The target is a PAAR domain-containing protein from Morganellaceae.

Target sequence: MMRATVLGKKIGLHNDKTTTGATCLASILTVTNEGISILRLGDKTTRCPVCNEEGTIVTGEQGMILDGQKIAVEGSIVQCGCSYGKNRVTC

Starting nanobody binder, numbered sequentially along the chain: QVQLQESGGGLVQPGGSLRLSCAASGFTLSDYAMGWVRQAPGEGREWVSAIILGESVKYYADSVKGRFTIARDNVKNTLYLLMDSLKSDDTAVYYCARSDRGIFGPNGEPDYWGQGTQVTVSS

Backbone model:
């Protein structure tokens, strides 16, 4: 599967993992990269295995906006119970 | 000058297929987010599909996902919509459209569109 990039960063996709091991969950299903839904700022994760709290993607790439919200990319910060900036989207 | 000319509509039975075409002039299709909106009688316009970035990032409305396929021929500067498993609810005027603002979904308005081509799905 060819994962698109925006400004040199891989776009985040549904079921991508975070650096702490949580799973990212796309909120919309209508926009996909080769059939896999694209993550956006505001999308949730499963409970972080380190802090046991649900995560939220809180940074995005303003180079691409889908339905009013920035896309998430490789390295986007996931806010959970961990120190800010520790938990990030991996691609 | 931006111009979009749709063709390929017609009358088909439920379960049938159609391929819509859109010839673009005045700009290069691959430089823009391009897609198809439709408008049924008494309804607003809704995006049904778009190619947003390259060949891999695409929009499909939930109502057409799995049945419609959007494609682009960059040599001919032409956009296509392949419609399979057509239902009566797909009856609408279909417009080729360009979005400069990246707003898709039921209430997204395109920035440019053509004259449209009628698709009628009836037994």
């Amino acid at each position: 599967m060819m994962r698109a990039t925006v400004l040199g960063k891989k776009i985040g996709l549904h079921n991508d993992k975070t650096t702490t091991g949580a799973t990212c969950l796309a909120s919309i299903l209508t926009v996909t990269n080769e059939g896999i839904s694209i993550l956006r700022l505001g999308d949730k994760t499963t409970r972080c295995p380190v802090c046991n709290e649900e995560g939220t993607i809180v940074t995005g790439e303003q180079g691409m906006i889908l339905d009013g919200q920035k896309i998430a990319v490789e390295g986007s910060i996931v806010q959970c119970g961990c120190s800010y900036g520790k938990n990030r989207v991996t691609c | 000058q931006v111009q979009l000319q749709e063709s390929g509509g017609g009358l088909v039975q439920p379960g049938g297929s159609l391929r819509l075409s859109c010839a673009a002039s005045g700009f290069t299709l691959s430089d823009y987010a391009m897609g198809w909106v439709r408008q049924a009688p008494g309804e607003g316009r809704e995006w049904v599909s778009a190619i947003i970035l390259g060949e891999s990032v695409k929009y499909y409305a939930d109502s057409v996902k799995g049945r419609f396929t959007i494609a682009r021929d960059n040599v001919k500067n032409t956009l296509y919509l392949l419609m399979d498993s057509l239902k009566s609810d797909d009856t609408a005027v279909y417009y080729c459209a360009r979005s400069d603002r990246g707003i898709f979904g039921p209430n997204g308005e395109p920035d440019y569109w053509g004259q449209g081509t009628q698709v009628t799905v009836s037994s």

All structures and outcomes here are computed predictions, plausible but never checked by measurement.

## Mutant 1

What happens when the starting binder takes p.Ile52Phe in CDR2 and p.Gly105Ser in CDR3?

Predicted affinity rises, and this mutant becomes the parent, the design on which further mutations are made. Phe52 keeps isoleucine's contacts with target Val31 and Met64 and also reaches Leu66. Ser105 adds a hydroxyl that hydrogen-bonds to target Asp67, although binder Ser56 loses its bond to target Asn33. Either mutation could account for the gain.

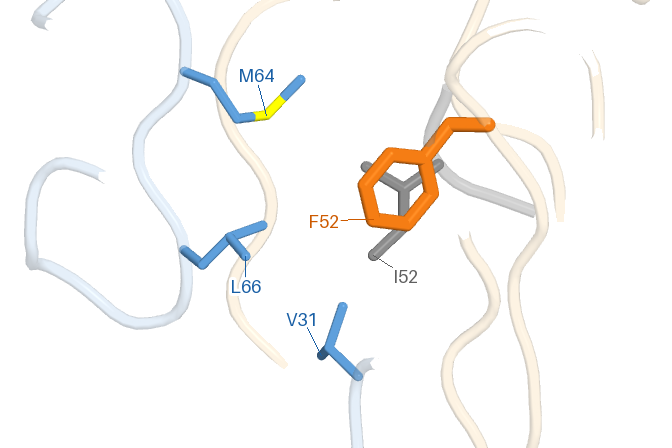
The p.Ile52Phe site, with the old side chain gray, the new one orange, and target Val31, Met64 and Leu66 blue. Dashes in these pictures mark polar contacts in a single prediction; a bond that most other predictions lack is treated as absent in the text.

## Mutant 2

How do p.Ser56Arg and p.Tyr59Met, both in CDR2, affect the parent?

They are predicted to weaken binding greatly and are dropped. In the parent, Ser56 bonds backbone to backbone with target Glu34, and Tyr59 rests against target Thr30 and Val31. The mutant cannot be placed reliably, perhaps because flexible methionine replaces a flat ring poorly, or because arginine is too bulky.

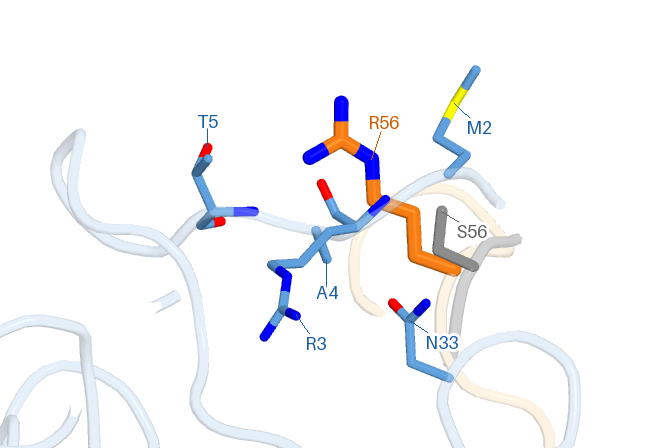
The p.Ser56Arg mutation overlaid on the parent's pose, near target Met2, Arg3 and Asn33.

## Mutant 3

What follows from combining p.Ser56Asn and p.Tyr59Leu with p.Phe104Leu in CDR3?

The mutant ranks far worse, so the parent stays. Two aromatic rings disappear, including that of Phe104, whose backbone bonds to target Ile65 and Asp67 in the parent. With no dependable model of the complex, the cause remains open.

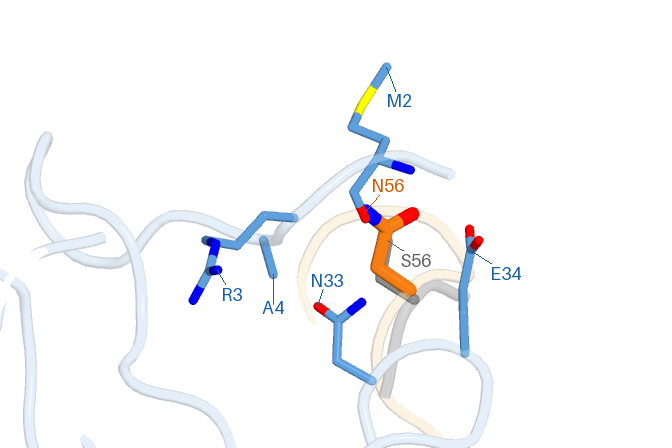
The p.Ser56Asn site beside target Asn33 and Glu34.

## Mutant 4

Where do p.Tyr59Val and p.Ser105Gln leave the binder?

It is much less likely to bind, by the model, and neither mutation is kept. No convincing arrangement emerges. Valine may be too short to cover target Thr30 and Val31, while glutamine may be too long to reproduce serine's bond to target Asp67.

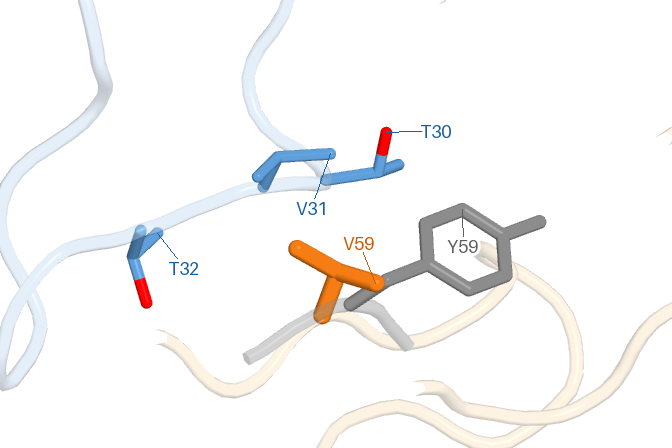
The p.Tyr59Val mutation overlaid on the parent's pose, with target Thr30, Val31 and Thr32.

## Mutant 5

What does p.Gly102Phe in CDR3 do alone?

Predicted affinity hardly moves, and the parent is retained. Phe102 preserves glycine's backbone hydrogen bond with target Ile65 and lays its ring against target Gly63. There seems to be room for a large side chain, but the added contact brings no evident benefit.

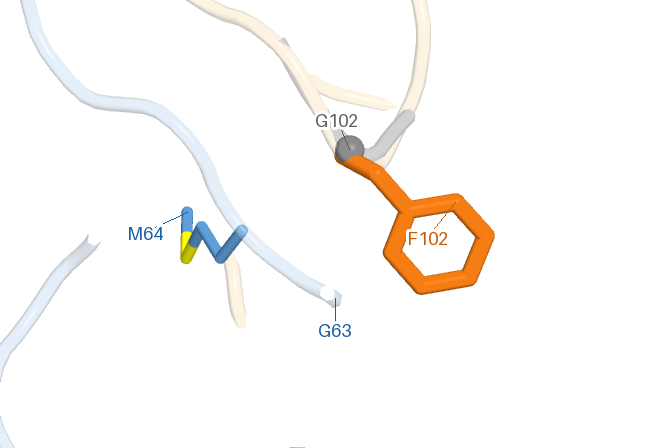
The p.Gly102Phe site with target Gly63 and Met64.

## Mutant 6

How does the binder fare with p.Leu53Phe and p.Val57Asn in CDR2, plus p.Ile103Phe in CDR3?

The modelled interaction gets much weaker, and all three are discarded. The parent's Leu53 nestles against target Ala4, Val6 and Met64, its Val57 meets target Asn33 and Ile38, and its Ile103 grazes target Ile65. Bulky rings or a polar amide may suit these largely nonpolar surfaces poorly, but the mutant's placement is too uncertain to tell.

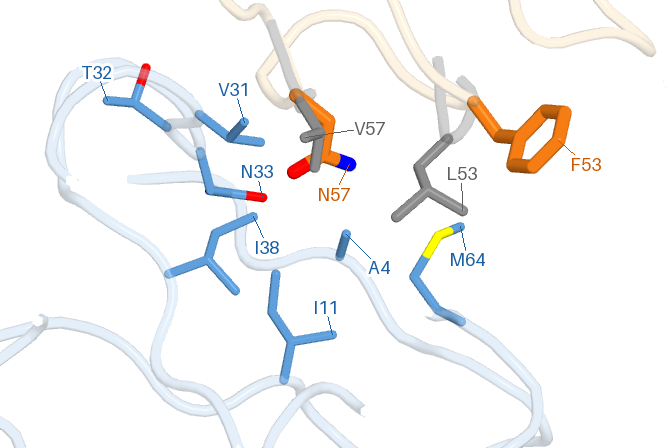
The p.Leu53Phe and p.Val57Asn mutations overlaid on the parent's pose, near target Ala4, Asn33, Ile38 and Met64.

## Mutant 7

What is the effect of p.Val57Thr with p.Pro106Asn?

Predicted affinity falls sharply, leaving the parent in place. Threonine puts a hydroxyl where valine meets target Ile38, and asparagine replaces a rigid CDR3 proline lying against target Asp67. Added polarity or a looser loop could be responsible, though no trustworthy structure is available to check.

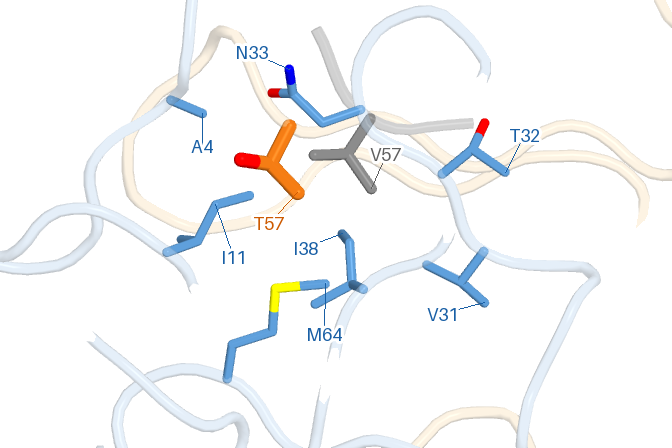
The p.Val57Thr site with target Asn33 and Ile38.

## Mutant 8

What happens when p.Leu53Gly accompanies p.Gly102Phe?

The pair ranks worse and is not kept. Phe102 again touches target Gly63, but Gly53 gives up leucine's contacts with target Ala4, Val6 and Met64, and binder Phe52 also loses target Met64. Since p.Gly102Phe alone is neutral, removing leucine's hydrophobic packing is the likely cause.

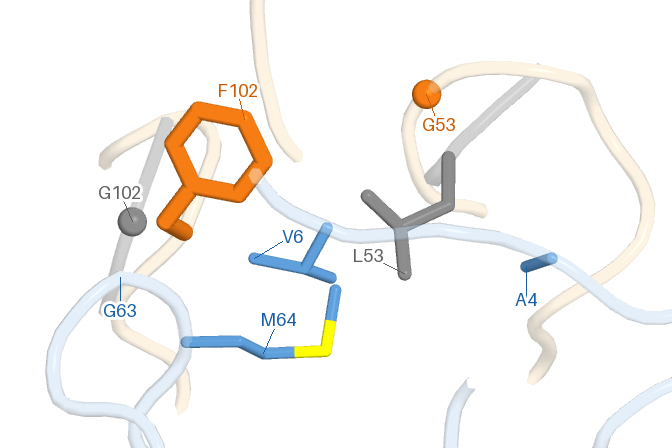
The p.Gly102Phe and p.Leu53Gly sites with target Ala4, Val6, Gly63 and Met64.

## Mutant 9

And if p.Gly102Phe is paired with p.Leu29Ile in the binder's CDR1?

The ranking is essentially unchanged, and the parent stays. Neither leucine nor isoleucine at binder position 29 makes lasting contact with the target, and Phe102 repeats its earlier contacts.

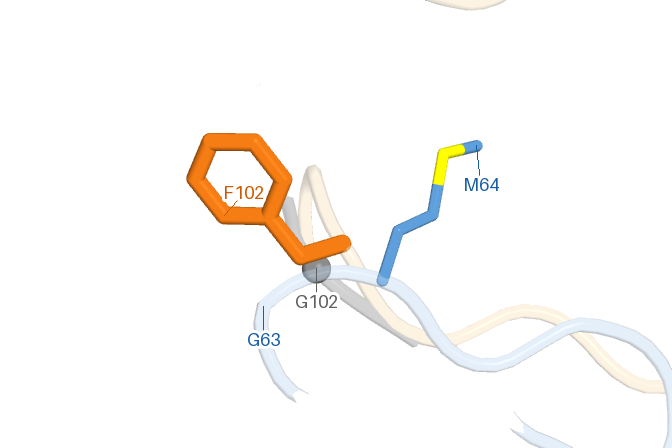
The p.Gly102Phe site beside target Gly63 and Met64.

## Mutant 10

What comes of p.Phe104Ser and p.Asn107Tyr, both in CDR3?

The modelled interaction is about as strong as before, so neither is adopted. Ser104 lacks phenylalanine's backbone bonds to target Ile65 and Asp67, and binder Gly102 and Ser105 lose their hydrogen bonds too. Tyr107, however, lies against target Leu66 and Asp67, whereas asparagine only brushes the latter. That packing may offset the losses.

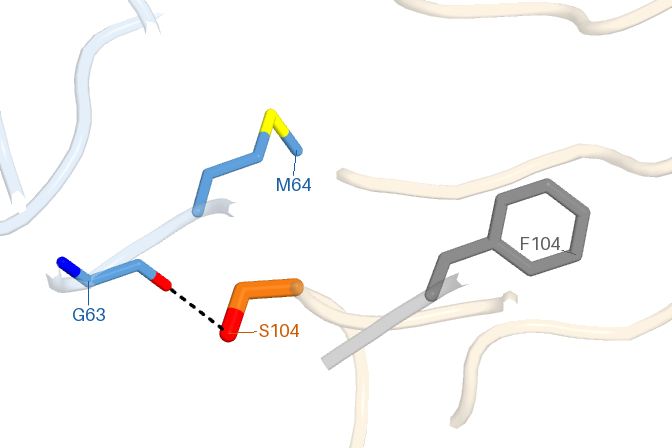
The p.Phe104Ser site, with the parent overlaid on the mutant's pose, near target Gly63 and Met64.

## Mutant 11

How does p.Phe52Leu compare with the parent?

It is predicted to strengthen binding and becomes the new parent. Leu52 still touches target Met64 but gives up Val31 and Leu66, while binder Ser56 regains its hydrogen bond to target Asn33 and its packing against Glu34. The smaller side chain may let CDR2 settle more favorably.

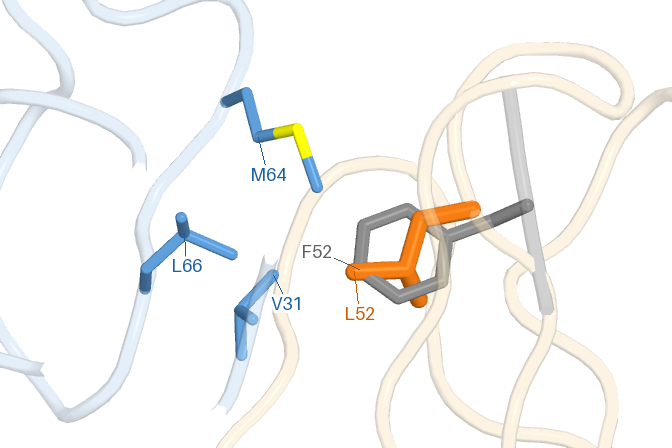
The p.Phe52Leu site with target Val31, Met64 and Leu66.

## Mutant 12

What do p.Leu52Ile, p.Ile103Val and p.Ser105Gly do together?

Predicted affinity falls steeply, and the parent stands. Ile52 adds contact with target Val31, and Val103, like isoleucine, only grazes target Ile65. Gly105 loses the hydrogen bond to target Asp67, and binder Gly102 and Phe104 lose their backbone bonds to target Ile65. Serine may help hold this stretch of CDR3 in place.

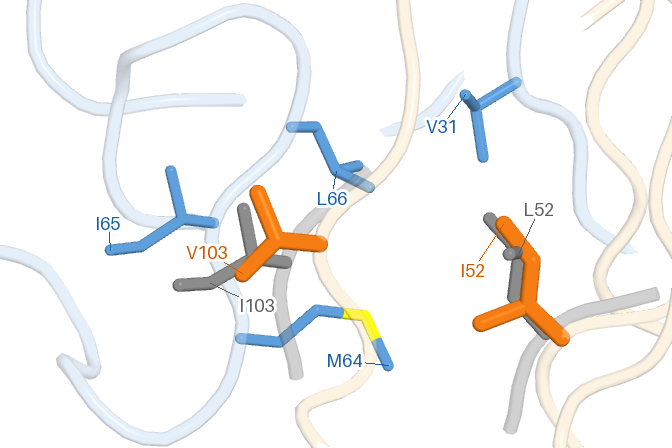
The p.Leu52Ile and p.Ile103Val sites with target Val31, Met64, Ile65 and Leu66.

## Mutant 13

What do p.Leu52Ile, p.Ile103Val and p.Asn107Arg do together?

The modelled interaction gets much stronger, making this mutant the parent. Ile52 again touches target Val31 and Met64, and Val103 now sits against target Ile65. Where asparagine makes no lasting contact, positively charged Arg107 forms a salt bridge with target Asp67. This design differs from mutant 12 only in having Ser105 and Arg107, which suggests that engaging that acidic side chain matters.

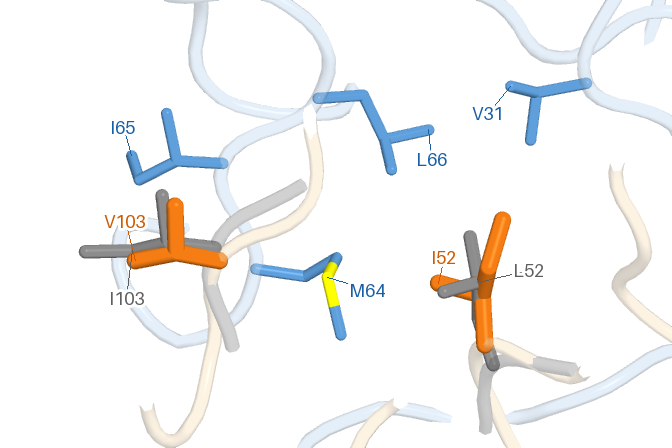
The p.Leu52Ile and p.Ile103Val sites beside target Val31, Met64, Ile65 and Leu66.

## Mutant 14

How does the parent respond to p.Leu53Pro and p.Tyr59Asn?

Binding becomes far less likely, by the model, and both are dropped. No credible complex is found. Proline may distort CDR2 where leucine meets target Ala4, Val6 and Met64, and asparagine offers target Thr30 and Val31 much less surface than tyrosine does.

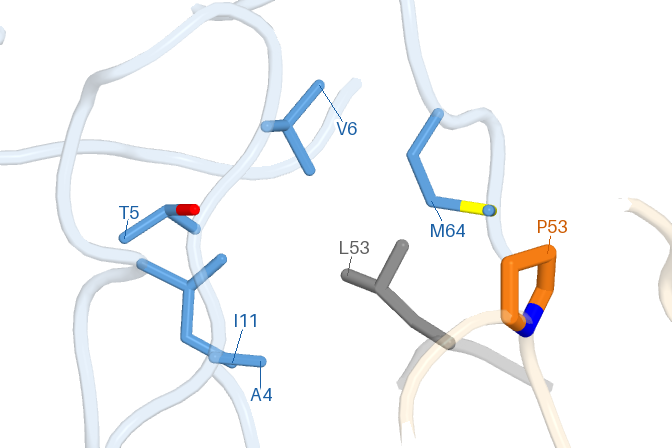
The p.Leu53Pro mutation overlaid on the parent's pose, near target Ala4, Val6 and Met64.

## Mutant 15

What does p.Lys58Phe in CDR2 do alone?

It ranks far worse, so lysine stays. The backbone hydrogen bond from position 58 to target Thr32 survives, and the only contact lost is between binder Leu53 and target Val6. The contacts do not explain so large a drop.

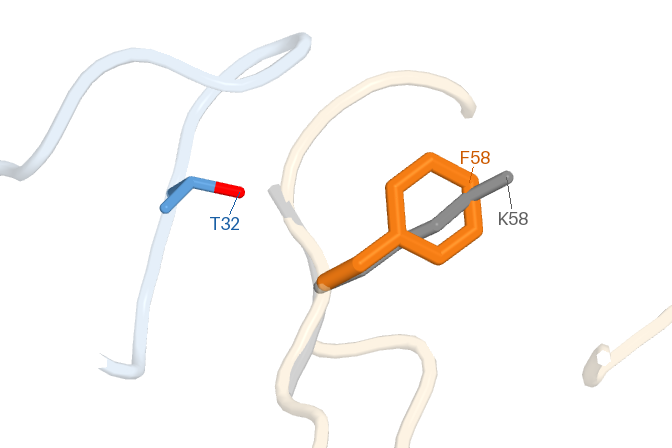
The p.Lys58Phe site with target Thr32.

## Mutant 16

What results from p.Tyr59Ile with p.Phe104Ile?

Together they are predicted to weaken binding severely, and the parent is kept. Both of the parent's rings lie against target Val31, and branched isoleucine may be unable to cover the same surface. The model cannot settle on a placement for the mutant, so this remains an inference.

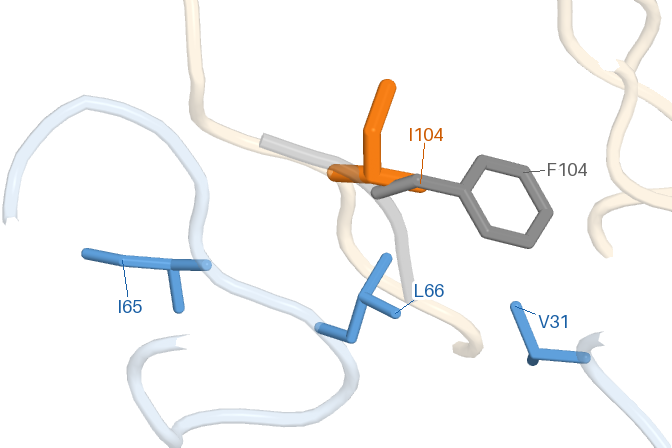
The p.Phe104Ile site with target Val31, Ile65 and Leu66.

## Mutant 17

Where do p.Leu53Gly, p.Val57Ile and p.Phe104Tyr take the design?

Predicted affinity falls a long way, and none is carried forward. Ile57 keeps target Ile38 and trades Asn33 for Ala4, Ile11 and Met64, but Gly53 only skims target Met64. Tyr104 retains its backbone bonds, yet both it and binder Ile52 lose target Val31, and binder Ser56 loses its bond to target Asn33. As in mutant 8, removing leucine probably contributes.

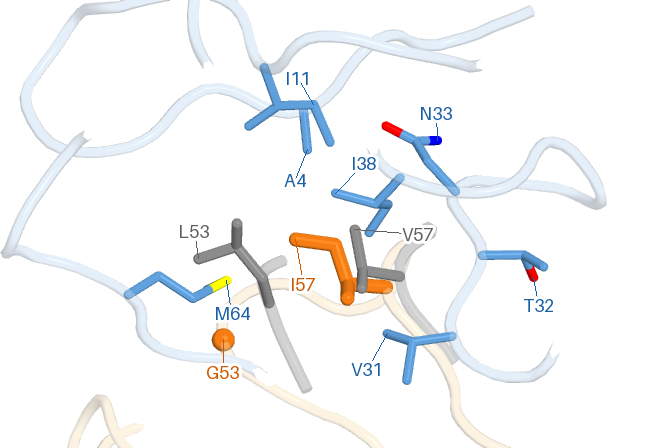
The p.Val57Ile and p.Leu53Gly sites with target Ala4, Ile11, Asn33, Ile38 and Met64.

## What this target wants

The best design overall is mutant 13: QVQLQESGGGLVQPGGSLRLSCAASGFTLSDYAMGWVRQAPGEGREWVSAIILGESVKYYADSVKGRFTIARDNVKNTLYLLMDSLKSDDTAVYYCARSDRGVFSPRGEPDYWGQGTQVTVSS

It carries p.Ile103Val, p.Gly105Ser and p.Asn107Arg, with position 52 back at isoleucine. It ranks far better than the start, and its interface is modelled with confidence.

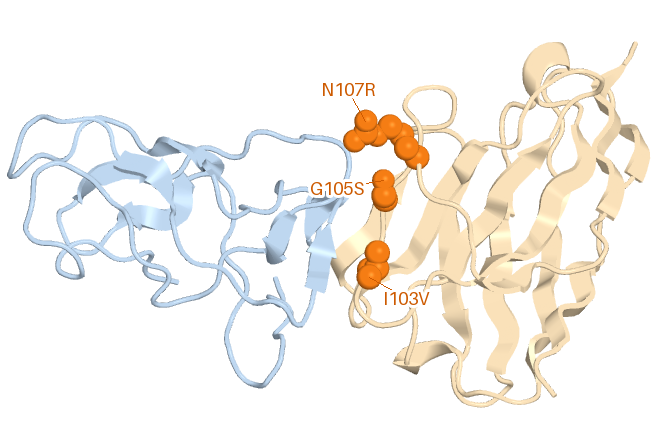
The whole final complex, with the target pale blue, the binder pale orange and side chains that differ from the start as orange spheres.

In CDR2, the predictions favor medium-sized hydrophobic side chains: isoleucine or leucine at 52 against target Met64, leucine at 53 against target Ala4, Val6 and Met64, and valine at 57 against target Ile38. They also favor keeping Tyr59 over target Thr30 and Val31, along with binder Ser56 and Lys58, whose backbones pair with the target's.

In CDR3, they favor a loop that follows target Ile65 to Asp67. Binder Gly102 and Phe104 supply backbone bonds, Val103 and the Phe104 ring add nonpolar packing, and Ser105, Pro106 and Arg107 offer target Asp67 a hydroxyl, a rigid surface and a positive charge.

The model gives no reward for phenylalanine at binder position 102 and argues against glycine at 53 or phenylalanine at 58. Replacing binder Ser56, Val57, Tyr59, Ser105 or Pro106 also looks risky, although those mutations always come with others, so their individual costs are unknown.